User: My target is the EIIA type-2 domain of the mannitol-specific PTS EIICBA component from Buchnera aphidicola subsp. Acyrthosiphon pisum: FQLNEENIILNQYASNKEEAINIVGKHLVKQGYVKFDYIDSMLEREKMASTWLGESIALPHGTIEAKDSVLKTGIIFCQFPKGVRFGEDVDDIAYLVIGIAAKNNEHIMVVSNITNALDKKDTIQRLSHTTSIKEALSLLTME

My starting antibody Fv is: VH: QVQLVQSGAEVKKPGASVKVSCKAFGYTFKSGETHWVRQAPGQGLEWVGWIKLYKGRTNYAQKFQGRVTMTRDTSISTAYMELSRLRSDDTAVYYCARGRAPFDYLYIWGQGTMVTVSS VL: DIQMTQSPSSVSASVGDRVTIACRASESVGLYLNWYQQRPGKAPQLLIYAADDLDSGVPSRFSGSGSGTDFTLTINSLQPEDFATYYCQQLYSSPTTFGGGTKLEIK

Predicted structure:
């Protein structure tokens, strides 16, 4: 899959993780990655276990059972400069909420693309504070 | 790609302890679980427990309660399993395995560490 | 704990054969079921995840099916490298549990 500027949503606000998941999920729908009912499966998946990854990042996605609601593979990168609590502790704050839709056997490819982009020096910090969609796209696709 | 590399084979006497390491190479989110699974010669796979790397919370199979300790050092992306009061029936290959967050059902496995317990 | 039962425990087959391996869970695991291939002296390698999704690089002669409690791994047109032991694993409920394995032997 390809990332472009339409996949990047900066300067969003949510008071809780459910609101953030709805924002990201609606963008997944808008870009044609998922059917509308995928959003409910994203909320259900988060209840099973938080998708917070311990470095300012959450990766909300649907349950396995929602496979048929995924129309094509892609991500929505969403920045929350004031943070959203995703983990169990008050300090488990996500500034980057990346919604994931993966068809069939593409899950590993999606994870690999995200991890490769984020494994560069200062990328998470820069993505959390940037006001430039072009900079964000460059950071996510560079290399 | 994430790769798990384990410490080398160990030969121990009954009553001793063994500590096996499992180092992750490649991307390493701090969340998620590292599982330990063992396989005695000619036998199936037996779950020993998991450790959550972020805060070090553990969950051990009841069979191993009191004999196993799992720890981690997130600064070097390494998980450890220590098994004490070894018996001959602890002879097995010990594997670490880890979900690829956020899809924790996508497991990758280390190469295994043979632990032999003999007089 | 969710018990996983594999059948058969072993099967003898020839290159080119079609083989089917069954895995049954003691309670529903939805689609949270993996299949592994383990060659002698090697770690288990993920073959199929989410009941029917092939891992990257796995040949298309492998397929998985099923949901809930009954699952099947099918190997079409066996190749020499397919003679190994196969395990299912449920990841729905902690602790994760494994089937007893199915050893696929050359006839």
């Amino acid at each position: 899959f390809q990332l472009n500027e339409e996949n990047i949503i900066l300067n969003q606000y949510a008071s809780n993780k459910e609101e953030a998941i709805n924002i990201v999920g609606k963008h997944l729908v808008k870009q044609g990655y998922v059917k509308f009912d995928y959003i409910d499966s994203m909320l259900e998946r988060e209840k099973m276990a938080s998708t917070w990854l311990g470095e300012s990042i959450a990766l909300p996605h649907g349950t396995i059972e929602a496979k048929d609601s995924v129309l094509k593979t892609g991500i929505i990168f969403c920045q929350f400069p004031k943070g959203v609590r995703f983990g169990e502790d008050v300090d488990d704050i996500a500034y980057l909420v990346i919604g994931i839709a993966a068809k069939n056997n593409e899950h590993i490819m999606v994870v690999s693309n995200i991890t490769n982009a984020l494994d560069k020096k200062d990328t998470i910090q820069r993505l959390s504070h940037t006001t430039s969609i072009k900079e964000a796209l460059s950071l996510l696709t560079m290399e | 790609q994430v790769q798990l590399v384990q410490s080398g084979a160990e030969v121990k006497k009954p009553g001793a302890s063994v500590k096996v390491s499992c180092k992750a190479f490649g991307y390493t989110f701090k969340s998620g679980e590292t599982h330990w699974v063992r396989q005695a010669p000619g036998q199936g796979l037996e779950w020993v427990g998991w450790i959550k790397l972020y805060k070090g919370r553990t969950n051990y199979a009841q069979k191993f309660q009191g004999r196993v300790t799992m720890t981690r050092d997130t600064s070097i992306s390494t998980a450890y399993m220590e098994l004490s009061r070894l018996r001959s029936d602890d002879t097995a290959v010990y594997y670490c395995a880890r979900g690829r967050a956020p899809f924790d059902y996508l497991y990758i496995w280390g190469q295994g560490t043979m632990v032999t317990v003999s007089s | 704990d969710i018990q996983m039962t594999q059948s058969p425990s072993s099967v003898s087959a020839s290159v080119g054969d079609r083989v089917t391996i069954a895995c049954r869970a003691s309670e529903s695991v939805g689609l949270y079921l993996n299949w592994y291939q383990q060659r002698p002296g090697k770690a288990p390698q993920l073959l199929i995840y989410a009941a029917d999704d092939l891992d990257s690089g796995v040949p298309s002669r492998f397929s998985g099916s099923g949901s809930g409690t009954d699952f099947t791994l099918t190997i079409n047109s066996l190749q020499p490298e397919d003679f190994a032991t196969y395990y299912c694993q449920q990841l729905y409920s902690s602790p994760t549990t494994f089937g007893g394995g199915t050893k696929l032997e050359i006839k």

Where is the site?

Expert: It includes the target's W52–E55 and H61–K67 stretches, an acidic loop spanning E88–D92, and helical residues from H107 to D119. Numbering is sequential along each chain, antibody included. All structures and binding effects here are computed, not measured.

User: What do heavy-chain T28I and S31Y do?

Expert: Predicted affinity is far higher, and this mutant becomes the parent sequence. The starting antibody has no reliable placement. Now heavy-chain I28 rests against target N116 and D119, while heavy-chain Y31 meets target L53, E55 and T115, hydrogen-bonding to E55. The larger side chains plausibly anchor CDR-H1, though their contributions cannot be separated.

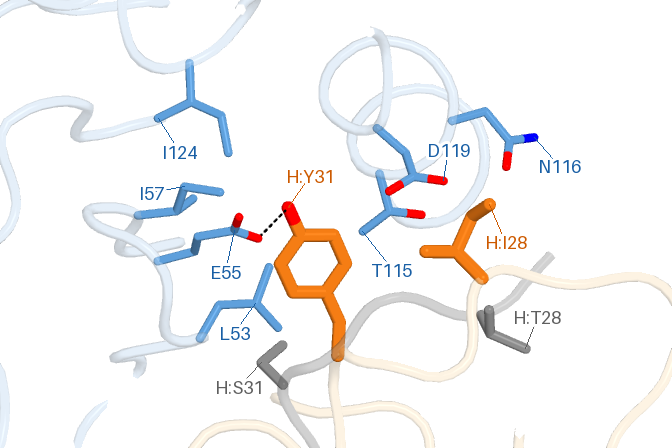
Heavy-chain T28I and S31Y, old side chains gray and new orange, near target L53, E55, T115 and D119 in blue. Each close-up shows one of several predicted models, with close polar atoms joined by dashes; only those that persist from model to model count as bonds in the text.

User: And heavy-chain K30R, A101I and F103Y?

Expert: The mutant is superior by the score, so all three carry forward. Heavy-chain R30 retains lysine's salt bridges to target E55 and D119. Heavy-chain I101 lies against target H107, I108 and V111, probably covering nonpolar surface that alanine hardly reaches. The ring at heavy-chain 103 leaves target H61, H107 and V111 for T51 and a hydrogen bond to W52's backbone.

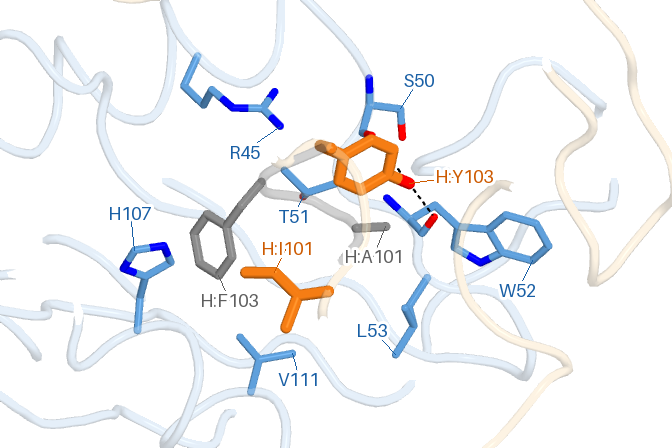
Heavy-chain A101I and F103Y with target T51, W52, H107 and V111.

User: What about heavy-chain E33V and P102I with light-chain L91A?

Expert: Predicted affinity is higher, making this the parent sequence. Heavy-chain 102 trades target L53 for H61, I100 and V111, a largely hydrophobic patch that should suit isoleucine. Heavy-chain Y103 shifts to target I64 and H107. The other two substituted positions make no lasting contact before or after.

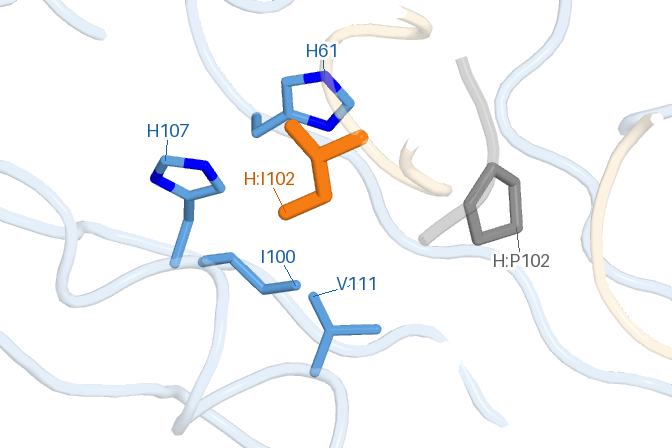
Heavy-chain P102I with target H61, I100, H107 and V111.

User: Heavy-chain I28T and R100G with light-chain L31E?

Expert: This is far inferior by the score. Light-chain E31 gains a salt bridge to target K67 but loses I64. Heavy-chain T28 hydrogen-bonds to target N116 but loses T115, and heavy-chain G100 gives up target I108. The polar gains apparently cannot replace the lost packing.

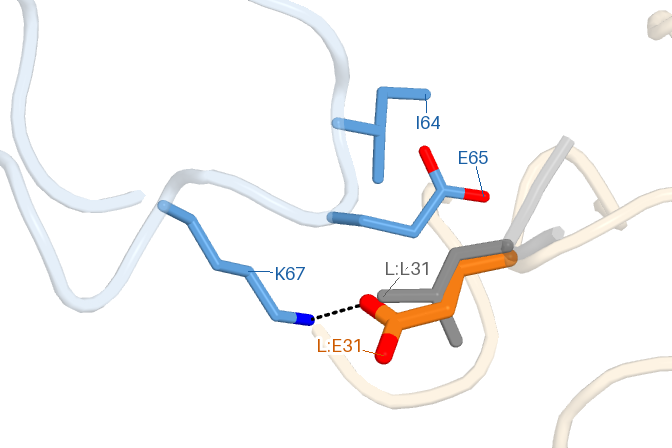
Light-chain L31E with target I64, E65 and K67.

User: How do heavy-chain R100S and Y105E fare?

Expert: Predicted affinity is essentially unchanged, and the parent sequence stays. Serine only grazes target I108, where arginine packs, while glutamate preserves tyrosine's hydrogen bond to target H107. Neither original side chain seems essential.

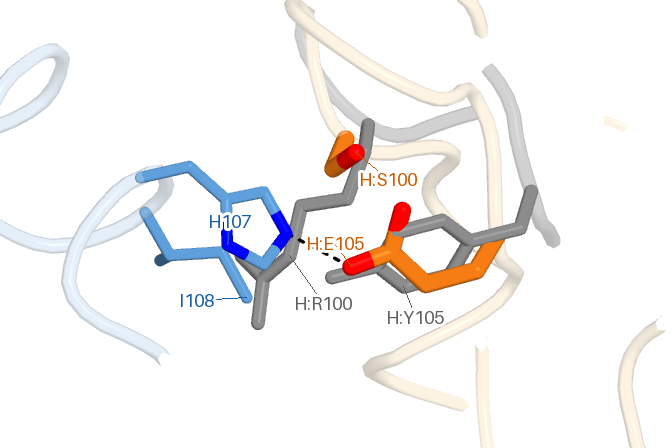
Heavy-chain R100S and Y105E with target H107 and I108.

User: Heavy-chain Y31S and Y103F with light-chain G30S?

Expert: Predicted affinity is far lower, with no dependable pose. Serine at heavy-chain 31 removes the ring that meets target L53, E55 and T115. That is a likely cause, although the other substitutions may contribute.

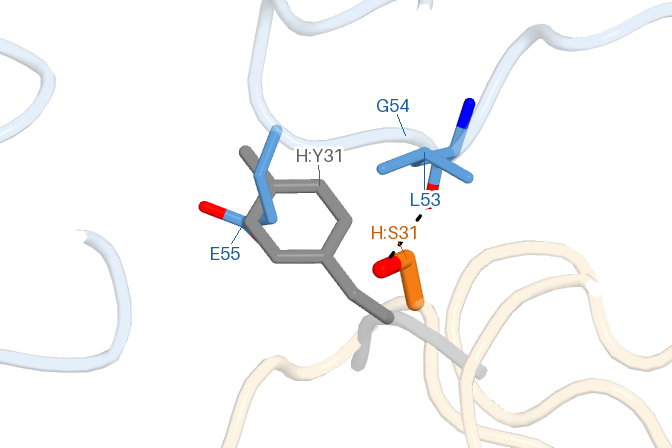
Heavy-chain Y31S with target L53, G54 and E55.

User: Heavy-chain R57N, Y103V and Y105N with light-chain D53N?

Expert: By the score, this mutant is far inferior. All three shorter heavy-chain residues disengage: 57 loses salt bridges to target E88 and D89, 103 loses packing against target I64 and H107, and 105 loses its hydrogen bond to that histidine.

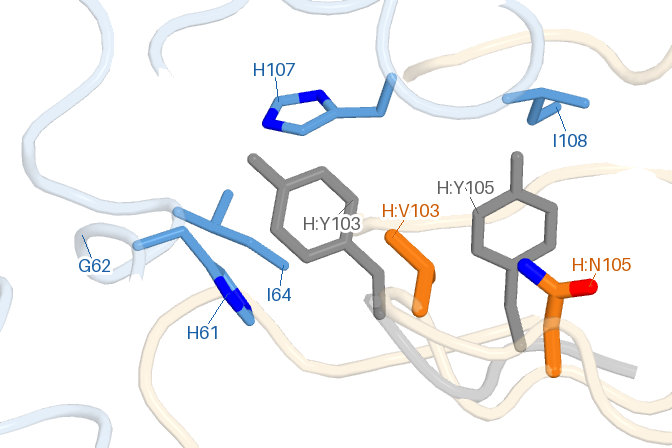
Heavy-chain Y103V and Y105N with target I64 and H107.

User: Heavy-chain R100A with light-chain D53E and A91G?

Expert: Predicted affinity is lower. The longer light-chain E53 reaches target K67 for a salt bridge, but heavy-chain A100 scarcely meets target I108. Heavy-chain R57 also loses its bridge to target D89, and such losses may outweigh the gain.

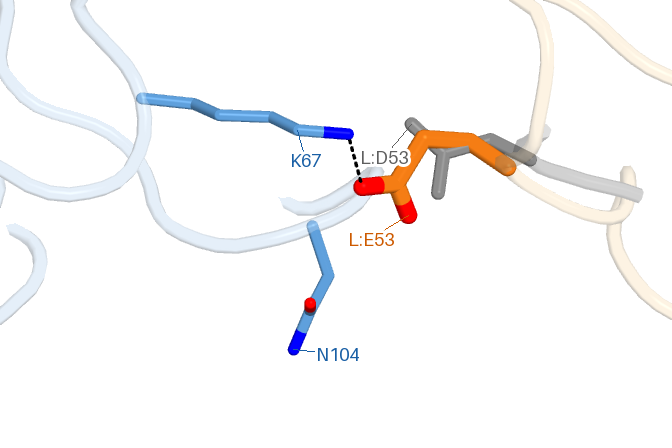
Light-chain D53E with target K67 and N104.

User: What happens with heavy-chain Y54K and K55R plus light-chain Y32I?

Expert: The result is far inferior by the score, and its placement is uncertain. In the parent sequence, heavy-chain Y54 lies against target W52, G54 and E55, heavy-chain K55 pairs with target D89, D91 and D92, and light-chain Y32 meets target M48, T63 and I64. Arginine preserves the charge, so the two missing rings are the likelier problem.

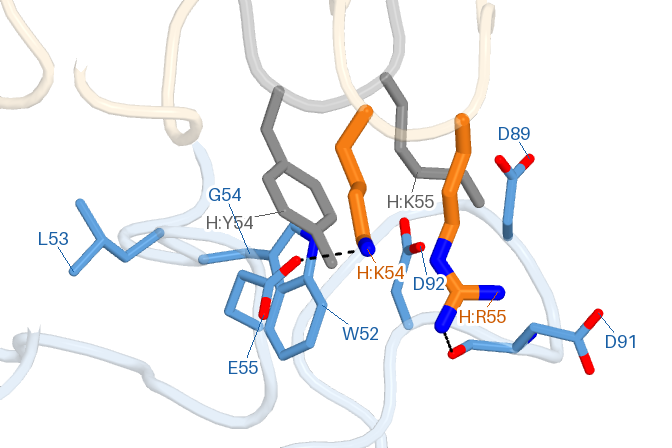
Heavy-chain Y54K and K55R with target W52, E55, D89, D91 and D92.

User: Heavy-chain R30K and Y103F?

Expert: Together they give lower predicted affinity. Lysine still bridges target E55 and D119, though without arginine's packing against E55, and phenylalanine still meets target I64 and H107. Such similar contacts leave the decline largely unexplained.

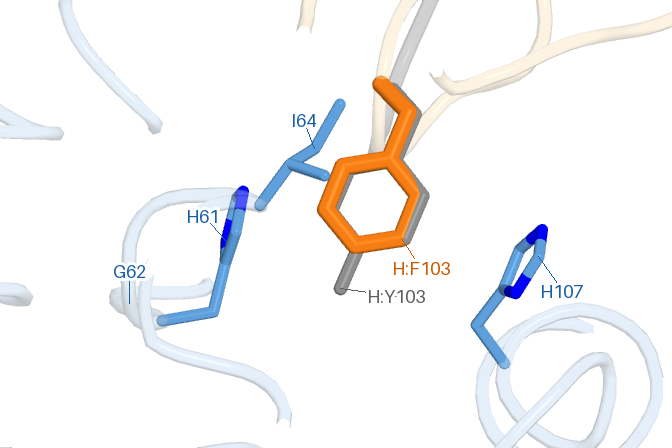
Heavy-chain Y103F with target H61, I64 and H107.

User: Heavy-chain R30H and Y103K with light-chain Y32F?

Expert: Predicted affinity is much lower, and no reliable complex emerges. Mostly neutral histidine should pair poorly with target E55 and D119, lysine removes an aromatic ring, and phenylalanine lacks the hydroxyl that probably bonds to target I64's backbone. Any of these could matter.

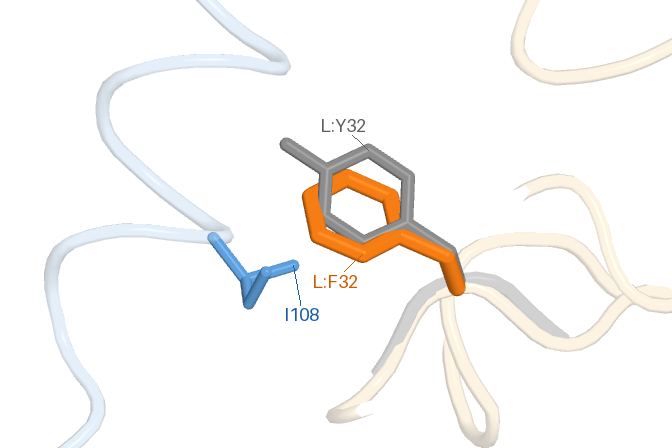
Light-chain Y32F with target I108.

User: Heavy-chain Y31L and R57H?

Expert: This pair is far inferior by the score, leaving the pose unresolved. Leucine is hydrophobic but cannot supply tyrosine's hydrogen bond to target E55. Histidine is unlikely to maintain arginine's salt bridges to target E88 and D89.

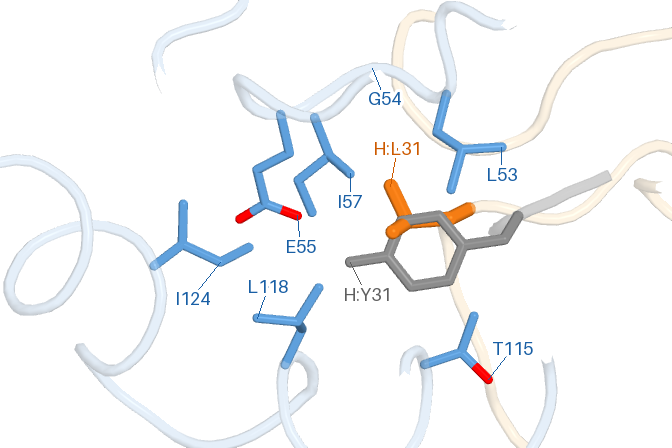
Heavy-chain Y31L with target L53, E55, I57 and T115.

User: Heavy-chain I28T and R100M with light-chain T96S?

Expert: The mutant has far lower predicted affinity. Heavy-chain T28 keeps target T115 and D119 and hydrogen-bonds to N116, while methionine meets target I108 and V111. These contacts do not explain the drop. Displaced neighbours might, since heavy-chain I101 and I102 lose target V111 and I100, respectively.

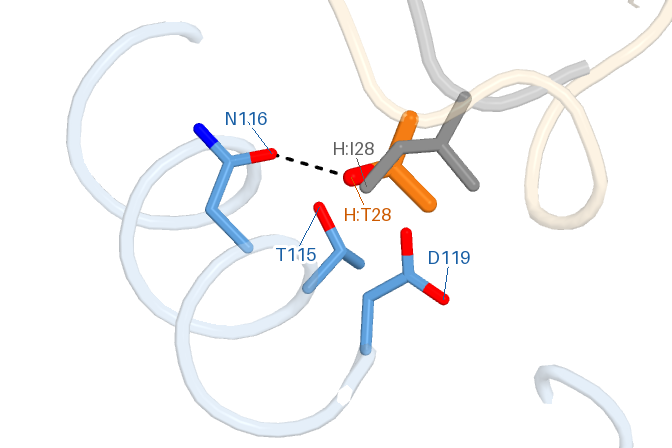
Heavy-chain I28T with target T115, N116 and D119.

User: What about heavy-chain R30K and Y54K?

Expert: They are far inferior by the score. Heavy-chain K30 bridges only target D119, heavy-chain K54 loses target W52 and G54, and heavy-chain Y31 loses its hydrogen bond to target E55. The grip around this target loop appears to loosen.

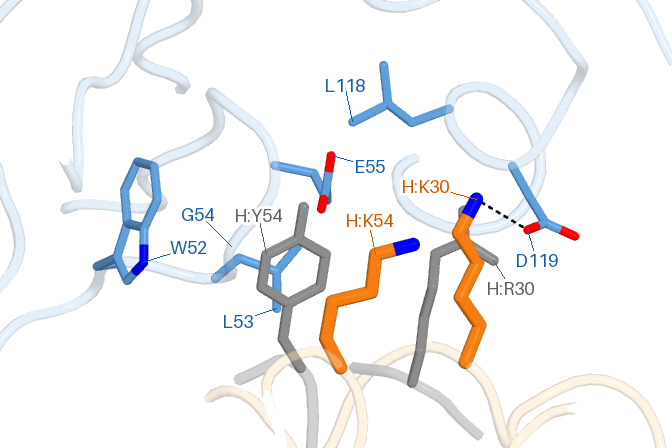
Heavy-chain R30K and Y54K with target W52, E55 and D119.

User: Heavy-chain R100F, I101Y and Y105T?

Expert: Predicted affinity is far lower. Phenylalanine retains target I108, but heavy-chain Y101 leaves target V111 for W52, and threonine loses target H107. Heavy-chain Y54 and K55 both lose target W52, suggesting that the new tyrosine crowds them out.

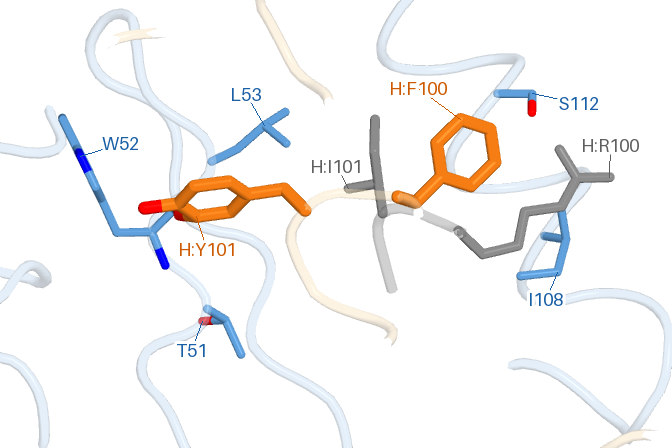
Heavy-chain R100F and I101Y with target W52, L53 and I108.

User: Heavy-chain I28R and K55Y with light-chain A50R?

Expert: By the score it is far inferior, with no trustworthy placement. Tyrosine removes the positive charge facing target D89, D91 and D92. The arginines may also fit poorly where smaller nonpolar residues meet target T115 and I64.

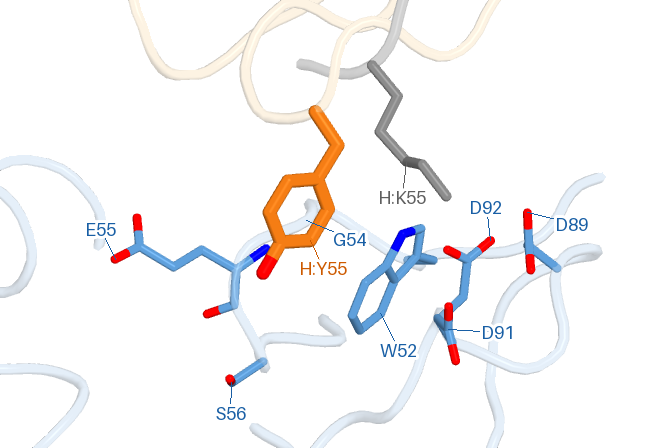
Heavy-chain K55Y with target W52, D89, D91 and D92.

User: Heavy-chain I28T, R30K and Y31S?

Expert: Predicted affinity is much lower, and the pose becomes uncertain. These substitutions restore the starting CDR-H1, so the remodelled CDR-H3 apparently cannot hold the antibody without the parent sequence's contacts around target E55, T115 and D119.

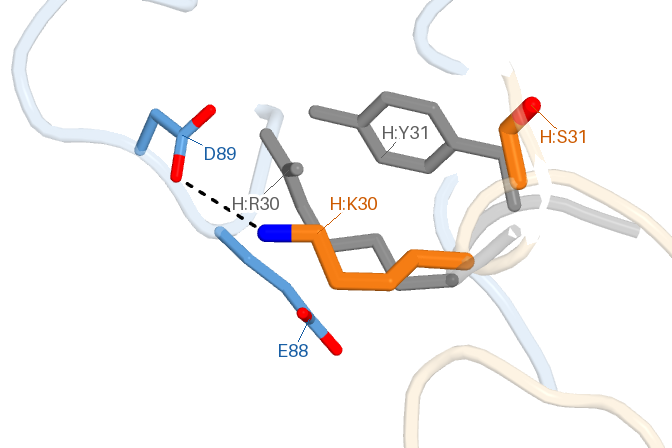
Heavy-chain R30K and Y31S with target E88 and D89.

User: Heavy-chain L53I and Y105E with light-chain D53E and T96S?

Expert: This mutant is slightly superior by the score and becomes the parent sequence. Heavy-chain E105 only brushes target H107, losing tyrosine's hydrogen bond, while heavy-chain I102 trades target I100 for H107. Light-chain E53 grazes target N104, and the other two substitutions make no stable contact. Nothing here clearly explains the small gain.

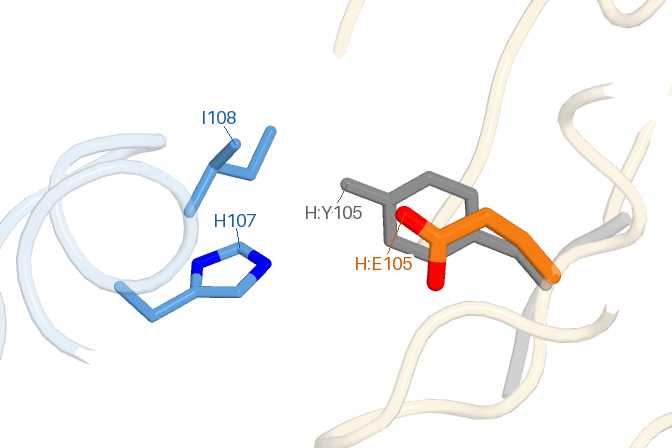
Heavy-chain Y105E with target H107 and I108.

User: Heavy-chain G99L, R100S and Y107D?

Expert: Predicted affinity is higher, and all three are kept. Heavy-chain D107 picks up target I108 as heavy-chain S100 largely releases it, while leucine makes no persistent contact. Heavy-chain I102 regains target I100, and heavy-chain Y54 and Y103 hydrogen-bond to the backbones of target E55 and A102, respectively. The benefit may come from reseating CDR-H3.

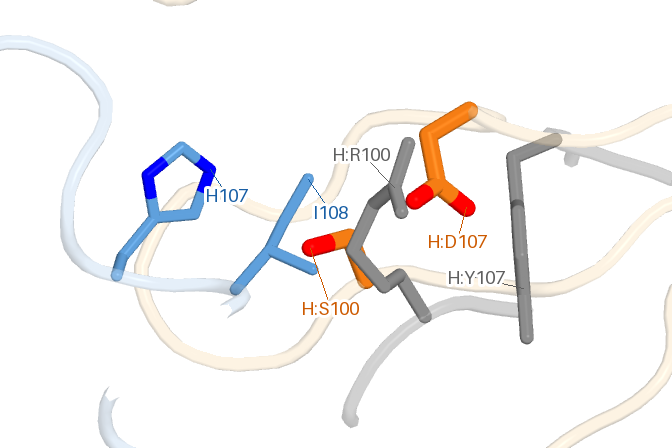
Heavy-chain R100S and Y107D with target H107 and I108.

User: Which design is best overall?

Expert: That last mutant, far superior to the start by the score and with a confidently predicted interface: VH: QVQLVQSGAEVKKPGASVKVSCKAFGYIFRYGVTHWVRQAPGQGLEWVGWIKIYKGRTNYAQKFQGRVTMTRDTSISTAYMELSRLRSDDTAVYYCARLSIIYDELDIWGQGTMVTVSS VL: DIQMTQSPSSVSASVGDRVTIACRASESVGLYLNWYQQRPGKAPQLLIYAADELDSGVPSRFSGSGSGTDFTLTINSLQPEDFATYYCQQAYSSPSTFGGGTKLEIK

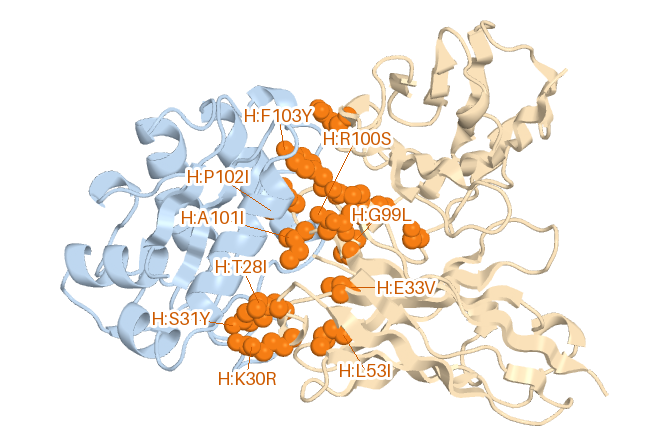
The final complex, target pale blue and binder pale orange, with side chains that differ from the start as orange spheres.

User: What does this target want from a binder?

Expert: On the heavy chain, the predictions favor nonpolar I28, cationic R30 and hydrogen-bonding aromatics Y31 and Y54 around target W52–E55, T115 and D119. Heavy-chain K55 and R57 supply positive charge for the target's acidic loop. Aliphatic heavy-chain I101 and I102 cover the patch around target V111, with heavy-chain Y103 against target I64 and H107. Light-chain L31 and Y32 add packing at target I64, and acidic light-chain D52 and E53 pair with target K67.

The predictions disfavor trading this packing for polar contacts, removing the tyrosines at heavy-chain 31, 54 and 103 or light-chain 32, neutralizing the basic residues that face target acids, and putting a bulky ring at heavy-chain 101. Because every mutant combines substitutions, each single-position preference remains an inference.